# Reading a nanobody interface on an acyl-CoA thioesterase

The starting design was a 115-residue nanobody modelled against several strands and an adjoining loop of an acyl-CoA thioesterase from a Gemmataceae bacterium.

Target sequence: MSTTFEYQRRVEFADTDLAGVVHFTRFFQYMEEAEHAFLRSRGLSVVTRWNGQPIGWPRVAAACEYFRPAFFEDVLTIRLELTRVGSKALSYTAEFYRGEELIARGQVTTCCCRMEPGGRMTAIELPDDIRTRLTGGPLG

Starting nanobody: QVQLQESGGGLVQAGGSLRLSCAASGSVSSLLDTTWYRQAPGKQREWVATMLAVGIEDYASSVEGRFTLSRDNAKNTVYLQMNSLKPEDTAVYYCNLEQPPTDYWGQGTQVTVSS

Folding the sequences together gives this model.
């Protein structure tokens, strides 16, 4: 069983700052791209309904450590690992590589929520079908 | 800067209950997750439950429905109520407080469930 997923992302000019280096905030966007690709690989979407109810995945925590700069045109391999599947929350670790070189390491925790009018969100138990897709390996 | 102390472990018969406490002292931020882990002899440390900083309780499937988290903010203490205990729940239970860049760990409290 694999709880890991790899995503490749080229650093674009718009990602870089005045120093020619990927702006630190872009790593959070890269993690989100990797997460969405992971969900798609499991037959899921970040925008979904379950039993007619809209379900979302708000972020409740995110962090990133930076070890080396990344530059325009670098291709980053993002190793995403689903490190925790709880009753209501998911935690991911993301490691960013250029070749074999570790560039950054991030962590994100999201909650499974019923999305309500007015932007209200209620944490709910992770539906069993979603849990199974997350932990059961990629769909062919 | 932050110190954690677990308590409430002990010996109990299968089907019994225990309440573990994780008390934090020092420079504690109210915006931190408090997590319980357990480790049985010869096994890897296993995640049990997390009280997320936002107040959401999150449980491993092996304990959901039997274990319940609660928090007393005045005492900086998170509790783990363990009901319907099974011999496979036998382990040293550790609490962890995630305060980047550093995690804090308690010393652990032994829980032993006899058949």
């Amino acid at each position: 069983m694999s709880t890991t997923f790899e995503y490749q992302r080229r650093v674009e000019f718009a990602d870089t700052d005045l120093a020619g280096v990927v702006h630190f905030t872009r790593f959070f966007q890269y993690m989100e791209e990797a997460e969405h690709a992971f969900l798609r690989s499991r037959g899921l979407s970040v925008v979904t309904r379950w039993n007619g109810q809209p379900i979302g995945w708000p972020r409740v925590a995110a962090a990133c450590e930076y070890f080396r700069p990344a530059f325009f045109e670098d291709v980053l391999t993002i190793r995403l690992e689903l490190t925790r599947v709880g009753s209501k929350a998911l935690s991911y670790t993301a490691e960013f590589y250029r070749g074999e070189e570790l560039i950054a390491r991030g962590q994100v925790t999201t909650c499974c929520c019923r999305m309500e009018p007015g932007g209200r969100m209620t944490a709910i138990e992770l539906p069993d079908d979603i849990r199974t897709r997350l932990t059961g390996g990629p769909l062919g | 800067q932050v110190q954690l102390q677990e308590s409430g472990g002990g010996l109990v018969q299968a089907g019994g209950s225990l309440r573990l406490s994780c008390a934090a002292s020092g420079s504690v931020s109210s915006l931190l997750d408090t997590t319980w882990y357990r480790q049985a002899p010869g096994k890897q440390r296993e995640w049990v439950a997390t009280m997320l900083a936002v107040g959401i309780e999150d449980y491993a499937s092996s304990v959901e429905g039997r274990f319940t988290l609660s928090r007393d903010n005045a005492k900086n203490t998170v509790y783990l109520q363990m009901n319907s205990l099974k011999p496979e729940d036998t382990a040293v239970y550790y609490c962890n407080l995630e305060q980047p860049p550093t995690d804090y760990w308690g010393q652990g409290t032994q829980v032993t469930v006899s058949s």

Numbering runs sequentially along each chain and follows no antibody scheme. All structures and all changes in binding were computed, and none was checked by experiment.

The binder's CDR2 supplied most of the interface. Its Asp58 hydrogen-bonded to the target backbone at Ser87, Lys88 and Ala89 and to the Ser87 side chain, while the backbone of binder Tyr59 also paired with Ser87. Binder Val54 and Ile56 rested on target Val60 and Cys111, respectively. Target Arg84 lay against binder Trp47 and hydrogen-bonded to binder Tyr37 and Thr50. Each candidate was compared with its parent, the best design up to that point.

## 1. L52P/E98R

The candidate L52P/E98R ranked far lower than the starting design. Binder Leu52 had only grazed target Ala89 and Thr109, and binder Glu98 had grazed Arg84, yet the edited nanobody could not be placed reliably. Proline may have distorted CDR2, or the new arginine may have repelled Arg84. Neither edit was kept.

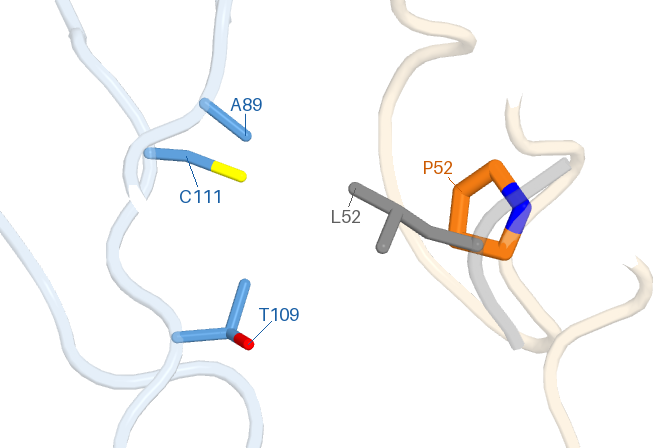
L52P overlaid on the parent's pose near target Ala89, Thr109 and Cys111, with the old side chain gray, the new one orange and target residues blue. These views use one predicted model apiece and draw its polar contacts as dashes; some don't hold up in repeat predictions, and the text doesn't count them.

## 2. A53P/P101F

With A53P/P101F, predicted binding was essentially unchanged. In CDR3, Pro101 had made no lasting contact, whereas Phe101 lay across target Ala63, Cys64 and Glu65, and binder Pro100 now reached Ala63. In CDR2, Pro53 brushed target Val60 while Val54 lost its hold there. The gain and loss may have cancelled, and the parent stayed.

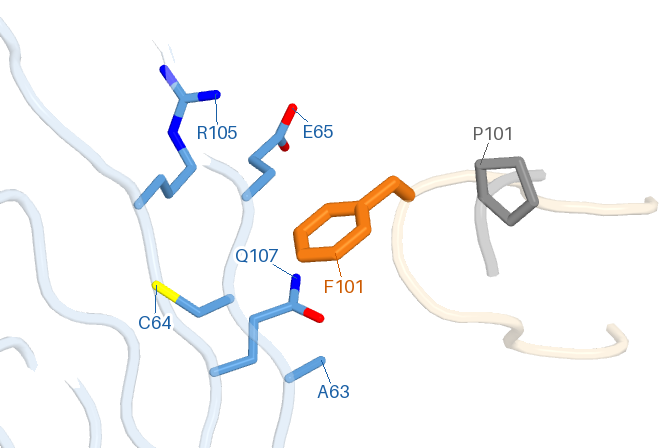
P101F with target Ala63, Cys64, Glu65, Arg105 and Gln107.

## 3. V54L/I56M

V54L/I56M was predicted to diminish binding sharply and was dropped. The parent's contacts with target Val60 and Cys111 gave way to an uncertain placement. Both edits preserved hydrophobic character but lengthened the side chain, which suggests that shape mattered at one or both positions.

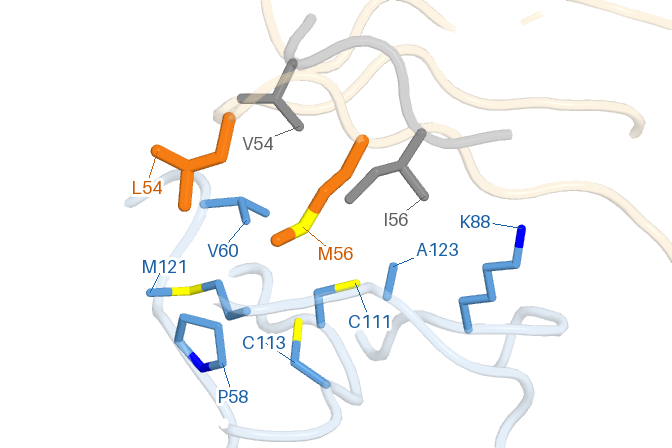
I56M and V54L among target residues including Val60, Cys111 and Ala123.

## 4. T50W/V54M/E57Q/D58L

The candidate T50W/V54M/E57Q/D58L was a much poorer predicted binder and was discarded. It had no dependable binding geometry. Leucine could not reproduce the side-chain hydrogen bonds from binder Asp58 to the target loop, and tryptophan put a bulky ring where binder Thr50 had bonded to Arg84. Either could explain the result, although the other edits may have contributed.

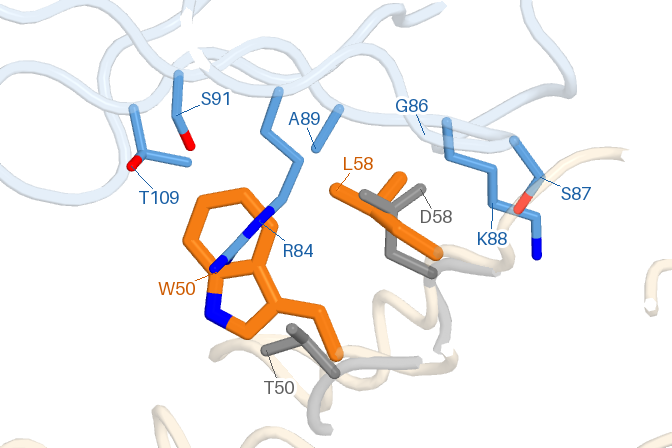
D58L and T50W overlaid on the parent's pose near target Arg84 and Gly86 through Ala89.

## 5. L52S/I56W

Making L52S/I56W sent the design far down the ranking, so the parent stood. No convincing complex emerged. Serine removed nonpolar surface beside target Ala89 and Thr109, and tryptophan may have been too large for the place binder Ile56 had occupied on Cys111.

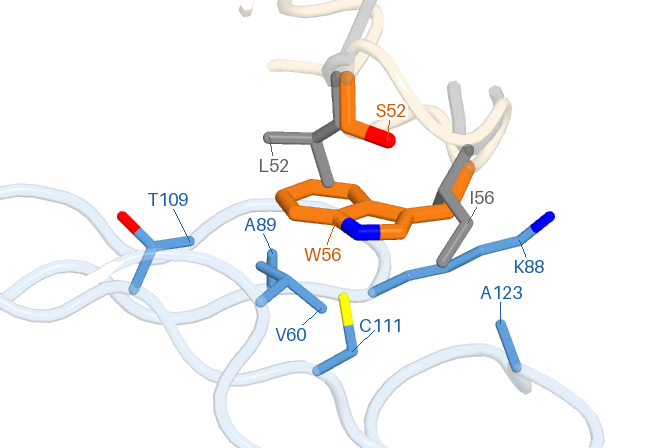
I56W and L52S superimposed on the parent's pose, with target Ala89, Thr109, Cys111 and Ala123.

## 6. G55D/P101L

G55D/P101L ranked far below the parent and was set aside. Neither binder Gly55 nor Pro101 had held a steady contact, yet the candidate had no reliable position on the target. The contacts did not explain this loss.

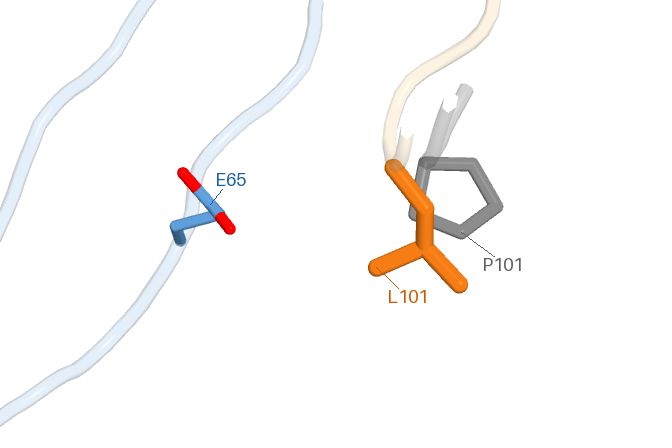
P101L laid onto the parent's pose beside target Glu65.

## 7. I56T/Y59N

A large drop in predicted binding followed I56T/Y59N, and the pair was rejected. The nanobody's placement became uncertain. Threonine offered target Cys111 less hydrophobic surface than isoleucine had. Binder Tyr59 had bonded to target Ser87 through backbone atoms, which asparagine also has, so any harm from that edit was probably indirect.

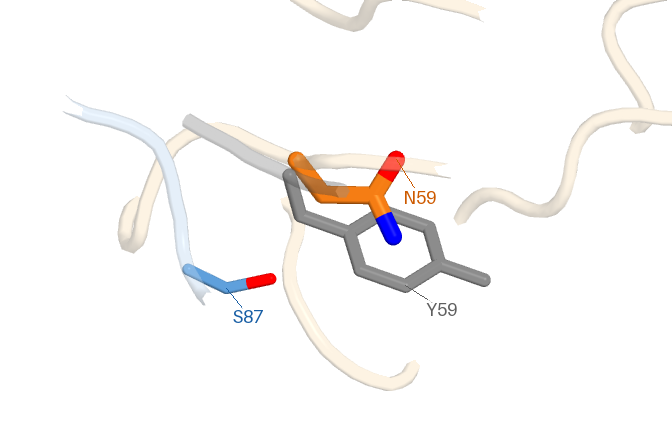
Y59N next to target Ser87.

## 8. T35Q/E57D/D58N/Y59I

T35Q/E57D/D58N/Y59I produced a far poorer predicted binder, leaving the parent in place. No trustworthy pose remained. Binder Thr35 and Glu57 had made only glancing contacts, but Asp58 and Tyr59 had gripped the loop around target Ser87. A carboxylate suits a cluster of backbone NH groups, so neutral asparagine may have loosened that grip, though its effect was not isolated.

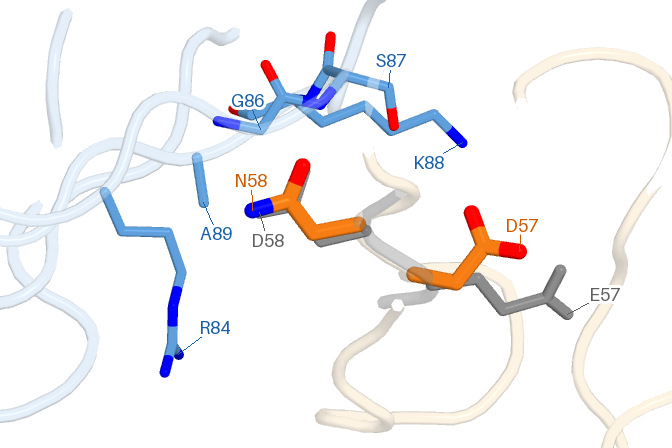
D58N and E57D overlaid on the parent's pose along target Gly86, Ser87, Lys88 and Ala89.

## 9. L52W/Y59S

The pair L52W/Y59S was predicted to diminish binding greatly and was not retained. The model found no clear way to seat the nanobody. Tryptophan may have crowded target Ala89 and Thr109, which leucine had lightly touched, or serine may have given less support to the binder backbone facing Ser87.

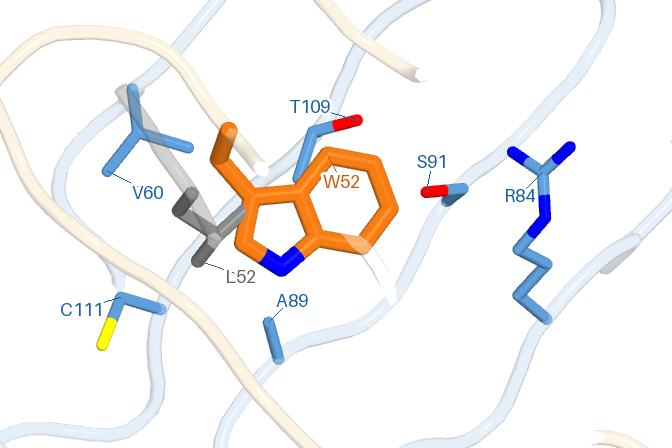
L52W among target residues including Ala89, Ser91, Thr109 and Cys111.

## 10. V54F/G55D

V54F/G55D ranked higher and became the parent. Binder Phe54 sat on target Val60 as valine had, and its broader ring plausibly covered that hydrophobic spot better. Asp55, like the glycine before it, made no steady contact, but an effect on loop shape could not be excluded. G55D had also appeared in candidate 6, showing that a poor combination need not rule out each of its edits.

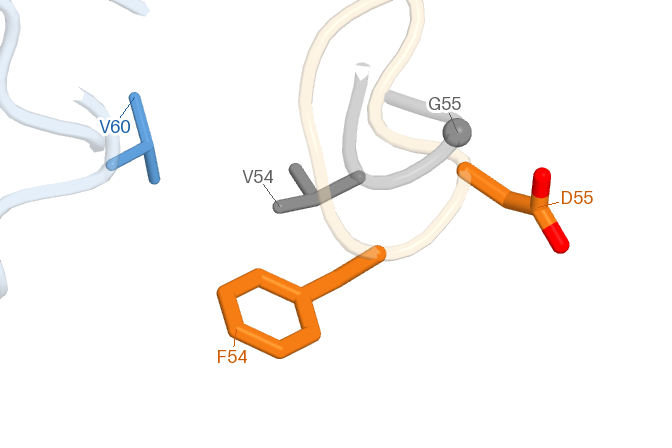
V54F and G55D with target Val60.

## 11. Y59F/P100G/P101F/D103N

Together, Y59F/P100G/P101F/D103N were predicted to boost binding, and all were carried forward. Where binder Pro101 had made no stable contact, Phe101 spread over target Ala63, Cys64, Glu65 and Gln107. This was the likeliest source of the gain, since a flat ring can cover a strand surface well. Unlike in candidate 2, the contact with target Val60 survived.

Binder Phe59 kept the backbone hydrogen bonds to Ser87, although it lost tyrosine's packing there. Binder positions 100 and 103 remained without steady contacts.

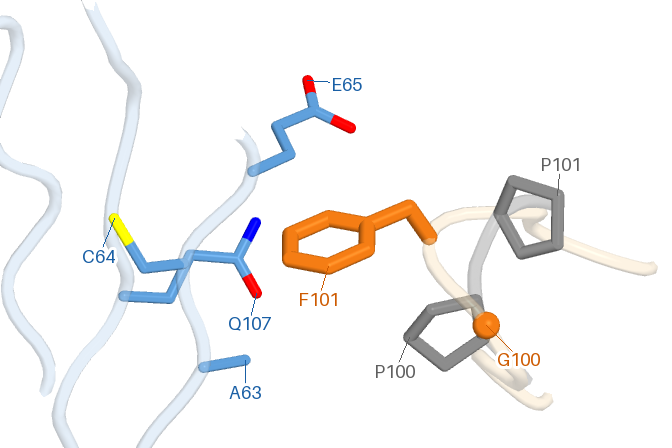
P101F and P100G near target Ala63, Cys64, Glu65 and Gln107, with the old binder laid onto the new pose.

## 12. D33M/E98Q

D33M/E98Q gave a better predicted binder, which took over as parent. In CDR1, Asp33 had skimmed target Ala61, and Met33 skimmed both Ala61 and Thr109. Binder Gln98 preserved glutamate's hydrogen bond to target Gln107, while framework Glu64 came against target Glu125. Both edits removed a negative charge, perhaps making it less costly to shed water beside these uncharged strand residues.

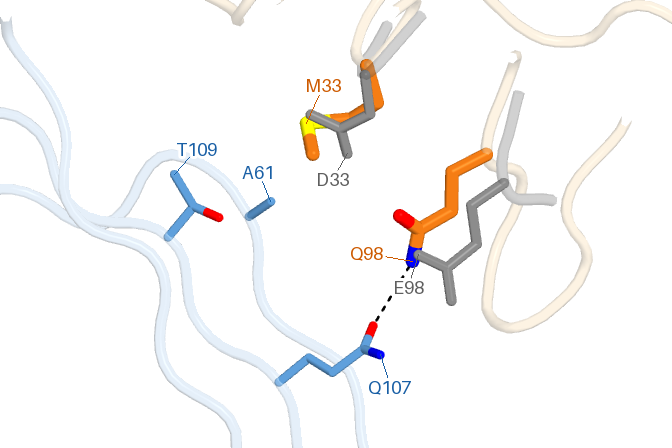
E98Q and D33M with target Ala61, Gln107 and Thr109.

## 13. L52T/E57Y

With L52T/E57Y, the design ranked much lower, and the parent was retained. Binder Leu52 had by now settled onto target Thr109, while Glu57 still only brushed Ser87 and Lys88. The candidate could not be positioned with confidence. Threonine may have been too short and polar to replace leucine, though tyrosine could also have disturbed the segment carrying binder Asp58.

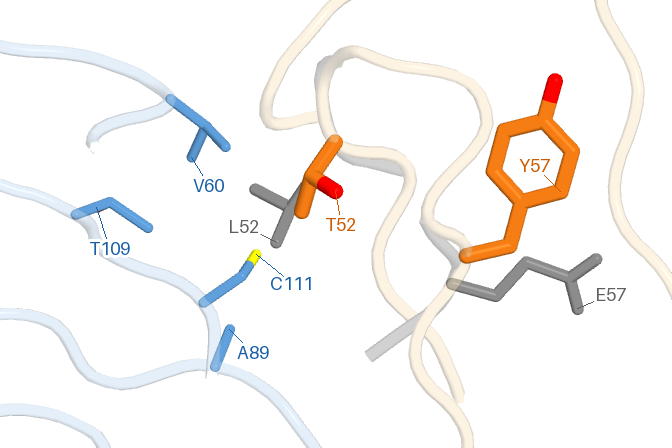
L52T and E57Y with target Val60, Ala89, Thr109 and Cys111.

## 14. E57D/F59Y

E57D/F59Y was predicted to diminish binding markedly and was dropped. Binder Asp57 gained a backbone hydrogen bond to target Lys88, and Phe101 reached target Arg105 and Gly106. However, binder position 59 lost its backbone-to-backbone pairing with Ser87, keeping only its other hydrogen bond there. Binder Thr50 also lost its bond to Arg84, and binder Asp58 and Glu64 lost their packing on Ala89 and Ser87, respectively.

Because tyrosine had supported that pairing in earlier parents, Asp57 was the more likely cause, though it was not tested alone.

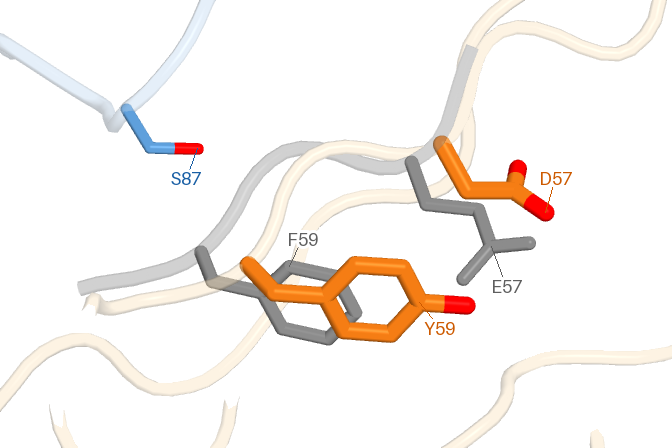
F59Y and E57D beside target Ser87.

## 15. L31N/A53P

The candidate L31N/A53P ranked higher and was adopted. Binder position 31 made no steady contact before or after, and Pro53 touched target Val60 as lightly as alanine had. Elsewhere, binder Phe101 extended onto target Arg105 and Gly106, and binder Glu64 stopped pressing against the like-charged Glu125. Proline may have stiffened CDR2 in a useful shape, but contacts at the edited positions did not explain the gain.

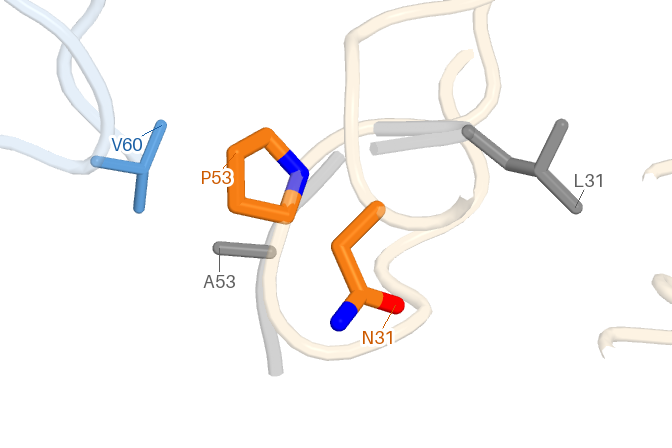
A53P and L31N with target Val60.

## 16. Q98E/F101L

Q98E/F101L made a poorer predicted binder and was not kept. Binder Glu98 still hydrogen-bonded to target Gln107. Leu101 retained target Ala63, Cys64 and Glu65 but gave up Arg105, Gly106 and Gln107. The smaller footprint offered a ready explanation, although the restored charge may also have carried a cost.

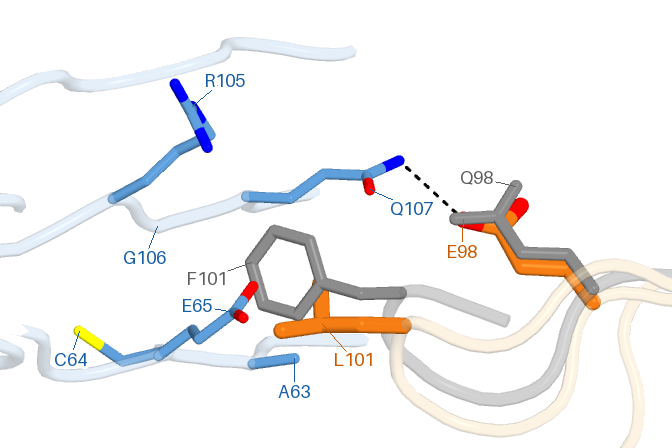
F101L and Q98E with target Ala63 through Glu65 and Arg105 through Gln107.

## What the predictions favored

The best design was candidate 15, which ranked far higher than the start and had a confidently predicted interface. It carried L31N/D33M/A53P/V54F/G55D/Y59F/E98Q/P100G/P101F/D103N.

Final nanobody: QVQLQESGGGLVQAGGSLRLSCAASGSVSSNLMTTWYRQAPGKQREWVATMLPFDIEDFASSVEGRFTLSRDNAKNTVYLQMNSLKPEDTAVYYCNLQQGFTNYWGQGTQVTVSS

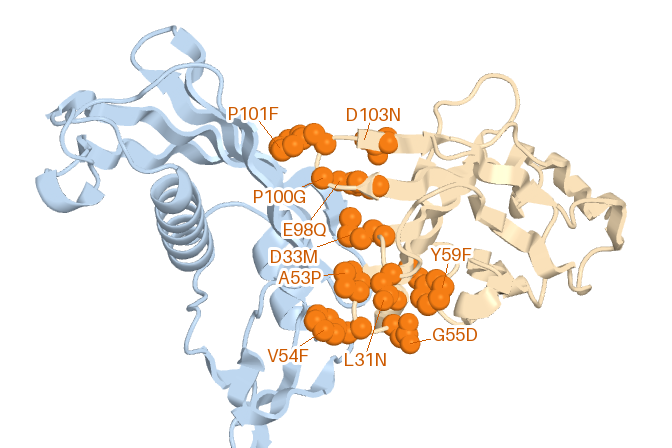
The whole final complex, with the target pale blue, the binder pale orange and side chains that differ from the start as orange spheres.

The predictions favored a preserved polar anchor combined with aromatic cover of the target's strands. The anchor comprised an aspartate at binder position 58 facing the loop around target Ser87, an aromatic residue at 59 with its backbone paired to that serine, and framework Tyr37 and Trp47 around target Arg84. On the strands, the favored binder residues were Phe54 on Val60, Ile56 on Cys111 and Ala123, a neutral Gln98 bonded to Gln107, and Phe101 spanning Ala63 to Glu65 and Arg105 to Gln107.

The predictions argued against replacing binder Leu52, Ile56, Glu57 or Asp58, even conservatively. Every candidate that altered one of them ranked far lower, although each also carried another edit. Shrinking Phe101 while restoring the charge at position 98 was likewise disfavored, and added contacts did not help when the hold on the Ser87 loop and Arg84 slipped.